Editing an antibody against a CobW C-terminal domain-containing protein

The target is a CobW C-terminal domain-containing protein from Pseudomonas: MSKAPSVDRISSLVLRTEQALDLDRLSEFMNELLEDHGKQLLRYKGVLSVIDEPRRMVFQGVLKLYGFDWDSEWAEGEVRESVMVFIADDLPEEKIRQGFERMLAG

The starting antibody Fv has heavy and light chains, each numbered sequentially: VH: QVQLVQSGAEVKKPGSSVKVSCKASGYTNSTYSIHWVRQAPGQGLEWMGIIDTYNGETYYNQRFKGRVTITADESTSTAYMELSSLRSEDTAVYYCARQAIWNPYIDYWGQGTLVTVSS VL: DIVMTQTPLSLSVTPGQPASISCRSSQSLAFAKSFTLLHWYLQKPGQSPQLLIYKVSNRASGVPDRFSGSGSGTDFTLKISRVEAEDVGVYYCMQSLQLPLTFGQGTKLEIK

A model of the two together, with the target as the first chain:
Amino acid sequence: MSKAPSVDRISSLVLRTEQALDLDRLSEFMNELLEDHGKQLLRYKGVLSVIDEPRRMVFQGVLKLYGFDWDSEWAEGEVRESVMVFIADDLPEEKIRQGFERMLAG
Amino acid sequence: QVQLVQSGAEVKKPGSSVKVSCKASGYTNSTYSIHWVRQAPGQGLEWMGIIDTYNGETYYNQRFKGRVTITADESTSTAYMELSSLRSEDTAVYYCARQAIWNPYIDYWGQGTLVTVSS
Amino acid sequence: DIVMTQTPLSLSVTPGQPASISCRSSQSLAFAKSFTLLHWYLQKPGQSPQLLIYKVSNRASGVPDRFSGSGSGTDFTLKISRVEAEDVGVYYCMQSLQLPLTFGQGTKLEIK
Repeated sequence: MSKAPSVDRISSLVLRTEQALDLDRLSEFMNELLEDHGKQLLRYKGVLSVIDEPRRMVFQGVLKLYGFDWDSEWAEGEVRESVMVFIADDLPEEKIRQGFERMLAG
Repeated sequence: QVQLVQSGAEVKKPGSSVKVSCKASGYTNSTYSIHWVRQAPGQGLEWMGIIDTYNGETYYNQRFKGRVTITADESTSTAYMELSSLRSEDTAVYYCARQAIWNPYIDYWGQGTLVTVSS
Repeated sequence: DIVMTQTPLSLSVTPGQPASISCRSSQSLAFAKSFTLLHWYLQKPGQSPQLLIYKVSNRASGVPDRFSGSGSGTDFTLKISRVEAEDVGVYYCMQSLQLPLTFGQGTKLEIK
């Protein structure tokens, strides 16, 4: 039986990159993260830049077939930065950052 | 390895309800969605609804007009589908099926539960 | 709802011969350039459906390479290069672009 996290242990992890993301590799990273640490996560959200896609990808607490949806297009000349925020009970941040970097290097 | 085990066959009278269970093993409850799909005898597959086991959010096929309720018990890794106001045309095999949240397809299916509705 | 139409609905094949099944959707299934949300399932006699091909052309784990998928937009094809006895069953295409998920009517494959 899992226990509810205490407010005193809640922290956030922010992952950022200007490298456009490959959806298959992102999906693998996210599925692994959720499988390993899903019970520790309270919320997660993000705005993502995807390879060959002019639209922002967002995920923000709305049920979808794969946890994200499309939003507005990136403006011409805009720096396209992906940002993911995870609010959680005691995540292994360094391991997760290393996994994120492997996903990018791919 | 991922496994979905469903509750046993049921025989029900018209107007009653049925609740089918689907117990998952081989992964954590918080990393997937559970779909429910039914198949009437000799017929194709009909999607009924989905639950995101991470946050409990659901979506139902409007064809069932609120007769379907899908729930999950995270502590037992079990999802449930309840169909109310049963009719003879609800006789079918009911499947639960898994989707990893970030993979946009169903990858594993339960063994199916036959529900027979007869007077 | 997205309507999925399969042809043929029934197919009888001599062992060792190829088979081809068509699936057509009422609207494009492209979610992104590399993400087209059309999948194939096989339901063998007396069994639950099982994933065969996902995202048009990717074989699921354990699926032999005699199975292949192709297509884009609204038109998709599943091919079996040489049909074997274990391939009998009903083949379904399925879209996951939007809810409700919808399946084709199924194509029953039999051995002559």

All structures and outcomes here are computed rather than measured, with a model's score of the interface judging each edit.

Round 1 changes heavy tryptophan 102 to aspartate and light leucine 97 to asparagine. The tryptophan, in CDR-H3, lies against target Met30, Leu34, Tyr44, Phe59 and Phe68, while the leucine only grazes target Leu65. The variant ranks far lower than its parent, the best design so far. It cannot be placed reliably on the target. A charge probably suits that hydrophobic patch poorly, though the edits are not tested separately.

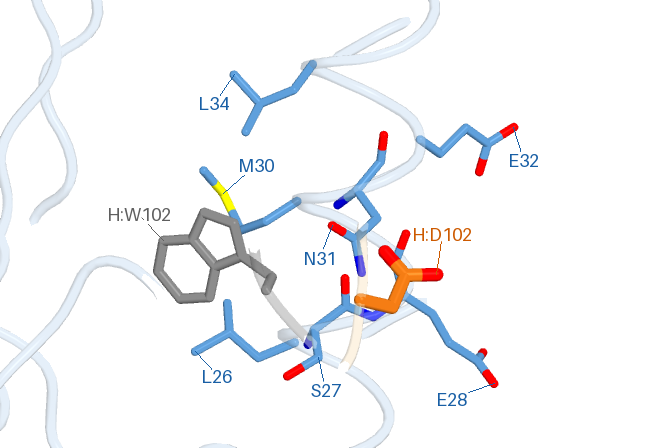
Heavy tryptophan 102 (gray) to aspartate (orange), overlaid on the parent's pose, with target residues including Met30, Asn31 and Leu34 in blue. In every panel, a dashed line is a polar contact in that particular model; only those that persist from model to model count as bonds in the text.

Round 2 changes heavy threonine 31 to leucine, where CDR-H1 touches target Leu34. The ranking is about the same, and the parent stays. Leucine keeps that contact, so its extra bulk seems to add little.

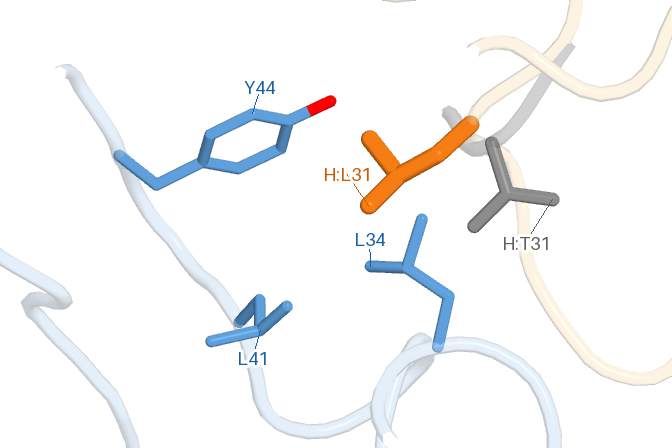
Heavy threonine 31 to leucine in the variant's pose, near target Leu34, Leu41 and Tyr44.

Round 3 changes light leucine 101 to proline, at a CDR-L3 contact with target Leu65. The edit is predicted to improve binding and is carried forward. Proline still meets Leu65, now joined by light Ser96, and heavy Thr31 gains a hydrogen bond to the backbone of target Leu34. The rigid ring may settle the loop around Leu65.

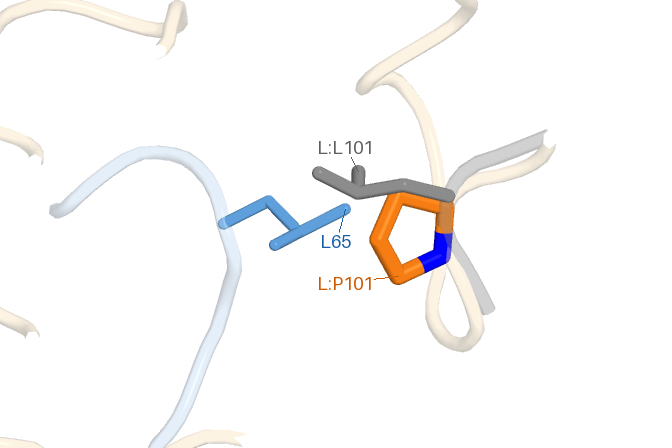
Light leucine 101 to proline, beside target Leu65.

Round 4 changes heavy threonine 31 to serine. Besides its hydrogen bond, the threonine now rests against target Leu34 and Gly38. The variant is level with the parent and is not kept. Serine retains only the packing against Leu34, but heavy Tyr27 reaches target Glu35, perhaps compensating.

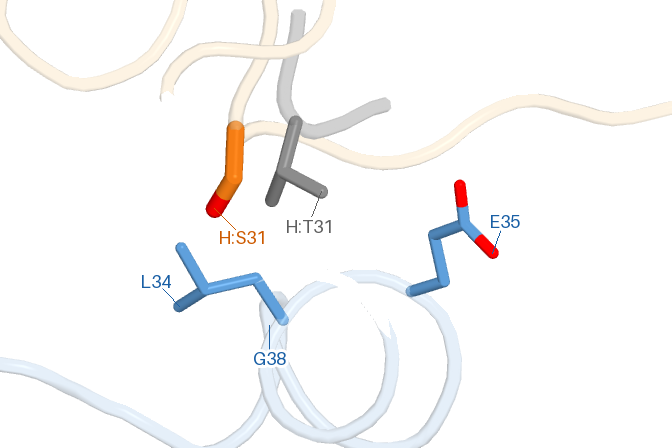
Heavy threonine 31 to serine, near target Leu34, Glu35 and Gly38.

Round 5 changes heavy isoleucine 50 to tyrosine, where CDR-H2 meets target Leu63. Predicted binding is essentially unchanged, so the parent stands. Tyrosine only brushes target Leu63 and Lys64, while heavy Tyr32 gains a hydrogen bond to target Glu35. Gains and losses may cancel.

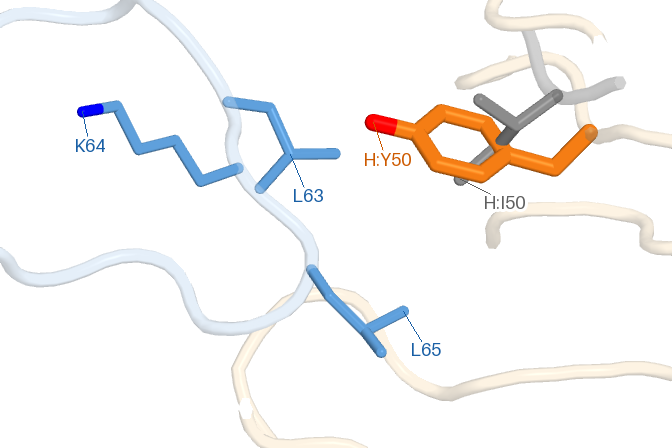
Heavy isoleucine 50 to tyrosine, near target Leu63, Lys64 and Leu65.

Round 6 changes heavy isoleucine 50 to threonine and light lysine 55 to leucine. The isoleucine contacts target Leu63, and the CDR-L2 lysine forms a salt bridge with target Asp24. The pair is far inferior by the score and yields no dependable pose. Leucine cannot form the salt bridge and threonine offers less nonpolar surface, so either could be responsible.

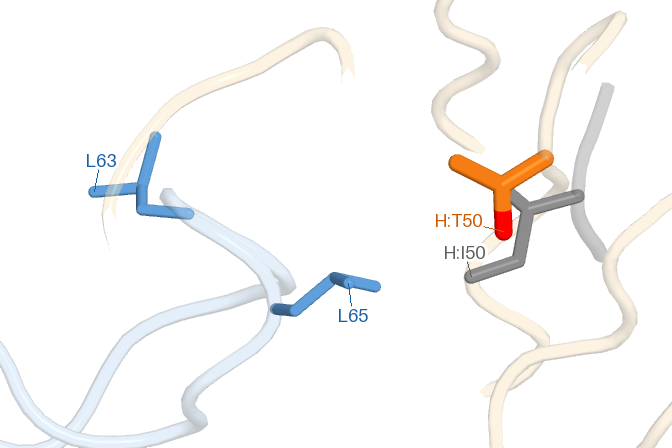
Heavy isoleucine 50 to threonine, near target Leu63 and Leu65.

Round 7 changes heavy threonine 31 to valine and light leucine 99 to methionine. The threonine touches target Leu34 and Gly38, and the CDR-L3 leucine touches target Leu63 and Leu65. This variant ranks higher and becomes the parent. Valine bonds to Leu34 backbone to backbone and extends its packing to target Lys39, while methionine stays on Leu65. Heavy Thr28 gains a backbone hydrogen bond to Lys39, as does heavy Asn29 to Gly38 and Lys39. A better seated CDR-H1 is a plausible reason, but neither edit can be credited alone.

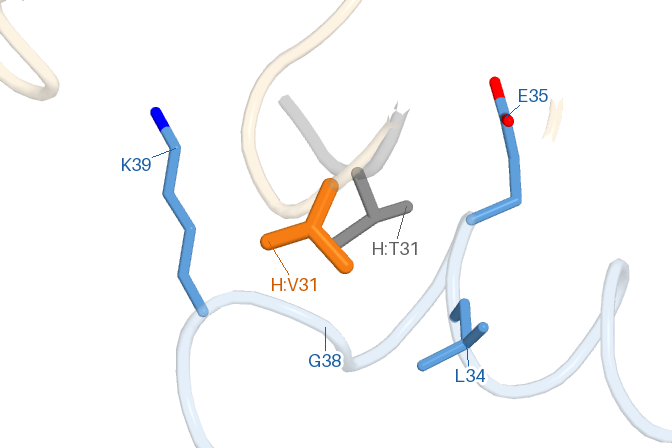
Heavy threonine 31 to valine, near target Leu34, Glu35, Gly38 and Lys39.

Round 8 changes heavy serine 30 to leucine. This CDR-H1 serine hydrogen-bonds to both the backbone and side chain of target Glu35. The edit is predicted to impair binding greatly. Leucine finds no lasting contact, and heavy Asn29 and Val31 lose backbone bonds to the target. The small polar serine seems to hold its neighbours in place.

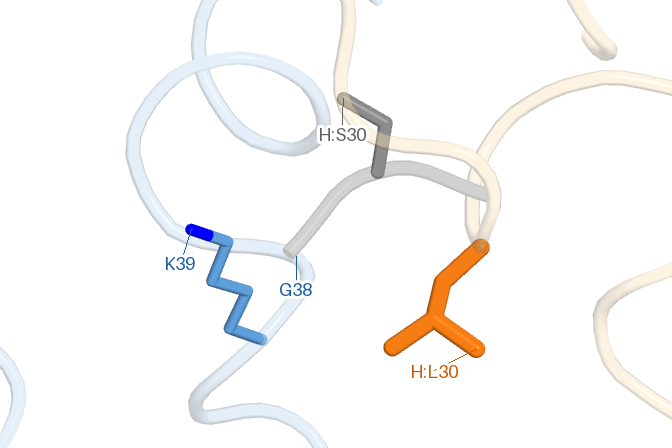
Heavy serine 30 to leucine in the variant's pose, near target Gly38 and Lys39.

Round 9 changes heavy serine 30 to lysine and light proline 101 to tryptophan, at contacts with target Glu35 and Leu65 respectively. The result ranks far lower. Neither new residue holds a contact, and CDR-H1 again loses backbone bonds. The resemblance to round 8 suggests that losing the serine matters, though the bulky tryptophan may contribute.

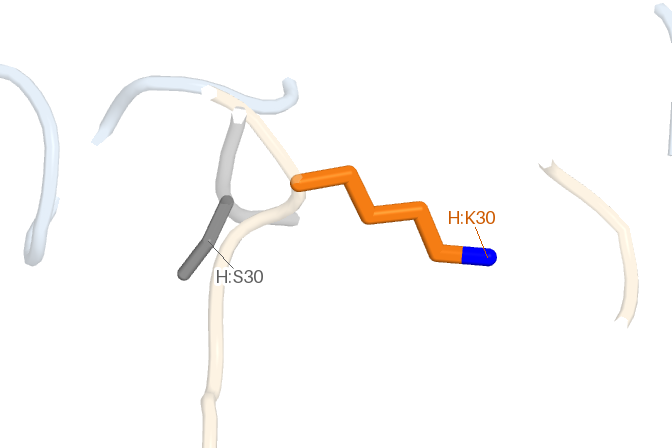
Heavy serine 30 to lysine in the variant's pose, with no target residue drawn.

Round 10 changes heavy tyrosine 59 to leucine and heavy asparagine 103 to aspartate. The CDR-H2 tyrosine skims target Leu63, and the CDR-H3 asparagine hydrogen-bonds to target Asn31. By the score, the variant is far inferior. Leucine makes no stable contact and aspartate keeps the bond, while heavy Trp102 and Glu74 lose backbone bonds to target Ser27 and Lys39 respectively. Contacts at the edited sites do not explain so large a drop.

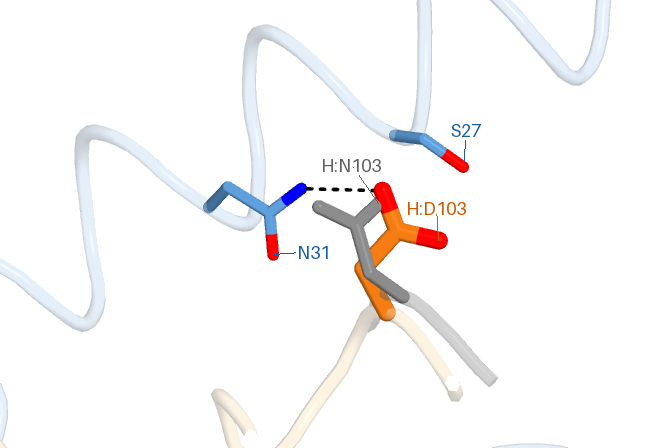
Heavy asparagine 103 to aspartate, near target Ser27 and Asn31.

Round 11 changes heavy tyrosine 59 to methionine and heavy tryptophan 102 to serine. The tyrosine lies at the edge of target Leu63, while the tryptophan covers target Leu26, Ser27, Met30, Phe59 and Phe68. Together the edits are predicted to impair binding severely, and no trustworthy pose emerges. As in round 1, losing the aromatic ring is the likelier cause, though unproven.

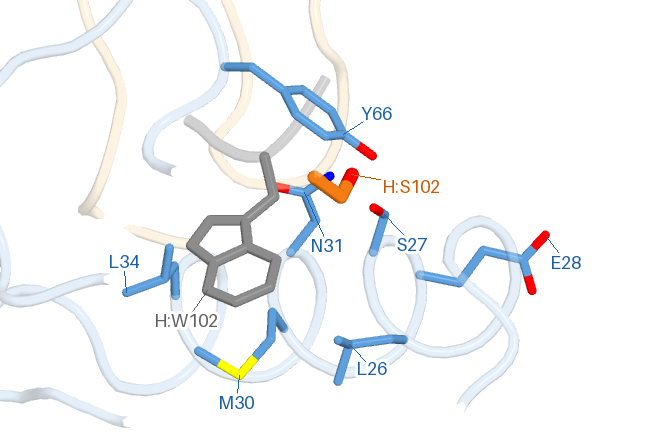
Heavy tryptophan 102 to serine, overlaid on the parent's pose, near target Leu26, Ser27 and Met30.

Round 12 changes heavy tryptophan 102 to phenylalanine, on the same patch, where the residue's backbone bonds to target Ser27 and Asn31. The variant ranks far higher and is the new parent. Phenylalanine keeps those bonds and gives up target Leu26, but adds target Leu34, Tyr44 and Gly67. Heavy Tyr54 also gains a bond to the backbone of target Leu41, although heavy Arg98 loses a salt bridge with target Glu35. The smaller, wholly nonpolar ring probably fits the patch more snugly.

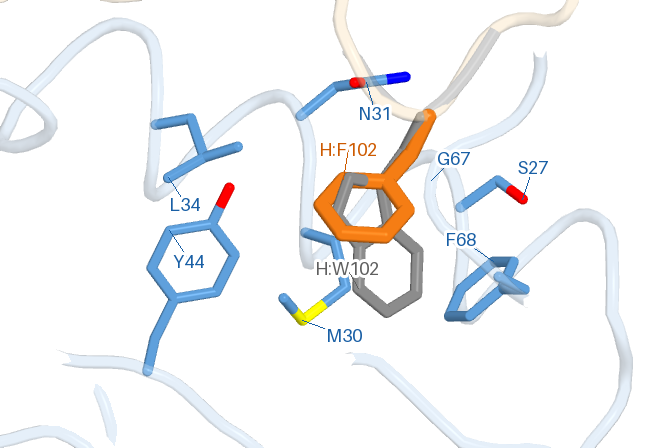
Heavy tryptophan 102 to phenylalanine, among target Met30, Leu34, Tyr44 and Phe68.

Round 13 changes heavy histidine 35 to isoleucine and light serine 96 to tryptophan, in CDR-H1 and CDR-L3. Both old residues lightly touch target Leu65. The pair ranks far lower. Isoleucine has no consistent contact, tryptophan still only grazes Leu65, and heavy Val31 and Ile50 stop packing against target Leu34 and Leu63 respectively. These positions may support the shape of the binding site.

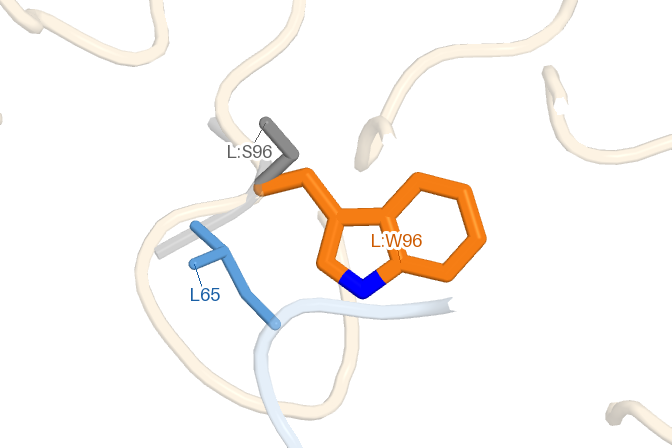
Light serine 96 to tryptophan, beside target Leu65.

Round 14 changes heavy tyrosine 27 to tryptophan and heavy phenylalanine 102 to histidine. The CDR-H1 tyrosine leans on target Glu35, and the phenylalanine occupies the hydrophobic patch. The variant is far inferior by the score. The pose shifts: histidine moves to target Gly38 and Lys39, tryptophan just brushes target Met1, and CDR-H1 loses backbone bonds. A polar ring may be unable to hold the patch, but the other edit could share the blame.

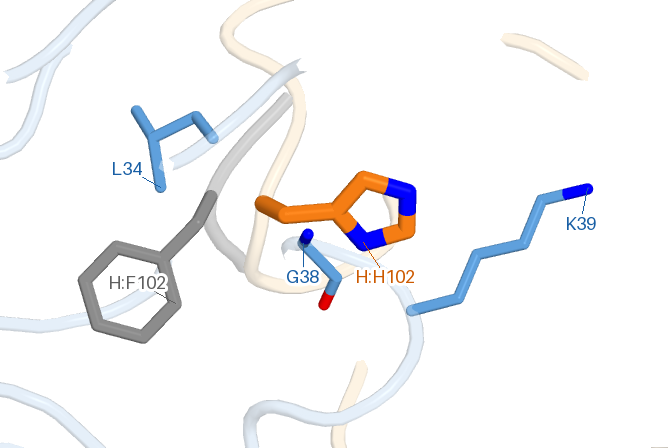
Heavy phenylalanine 102 to histidine in the variant's pose, near target Leu34, Gly38 and Lys39.

Round 15 changes light phenylalanine 31 to arginine and light phenylalanine 35 to tyrosine. Both CDR-L1 rings touch target Leu23 and Tyr66, with the first also on Phe68 and Trp70 and the second on Asp24. The edits are predicted to impair binding and are dropped. Arginine keeps only the packing on Trp70 and sits near target Arg55, while tyrosine touches Leu23 and Trp70. Lost aromatic packing and charge repulsion are likely causes.

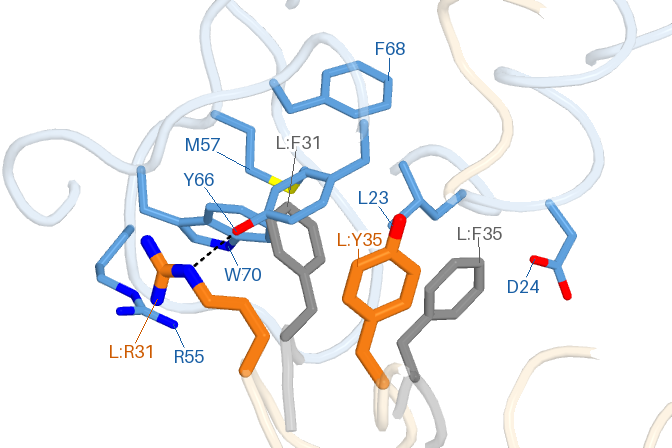
Light phenylalanine 31 to arginine and light phenylalanine 35 to tyrosine, near target Leu23, Arg55, Tyr66 and Trp70.

The best design comes from round 12 and ranks far higher than the start. It carries heavy Val31 and Phe102 with light Met99 and Pro101: VH: QVQLVQSGAEVKKPGSSVKVSCKASGYTNSVYSIHWVRQAPGQGLEWMGIIDTYNGETYYNQRFKGRVTITADESTSTAYMELSSLRSEDTAVYYCARQAIFNPYIDYWGQGTLVTVSS VL: DIVMTQTPLSLSVTPGQPASISCRSSQSLAFAKSFTLLHWYLQKPGQSPQLLIYKVSNRASGVPDRFSGSGSGTDFTLKISRVEAEDVGVYYCMQSLQMPPTFGQGTKLEIK

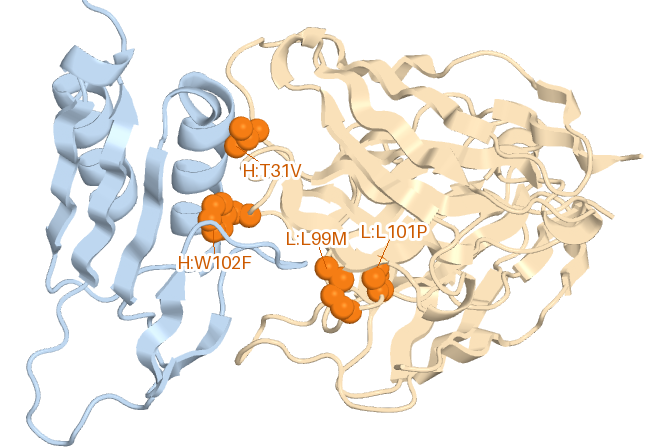
The final complex, with the target pale blue, the antibody pale orange and side chains that differ from the start as orange spheres.

The predictions favor a hydrophobic aromatic ring at heavy 102, phenylalanine over tryptophan, against target Met30, Leu34, Tyr44, Phe59 and Phe68. They also favor a CDR-H1 whose backbone bonds along target Leu34 to Lys39, with a small polar serine at heavy 30. Heavy 31 is more tolerant, with valine in the best design. Target Leu63 and Leu65 suit nonpolar partners such as heavy Ile50, light Met99 and light Pro101, while the surface around target Tyr66 and Trp70 suits light Phe31 and Phe35.

The predictions argue against long side chains at heavy 30. On the less certain evidence of paired edits, they also discourage polar residues at heavy 102, positive charge near target Arg55, tryptophan at light 96 or 101, and replacing light Lys55 opposite target Asp24 or heavy Asn103 opposite target Asn31.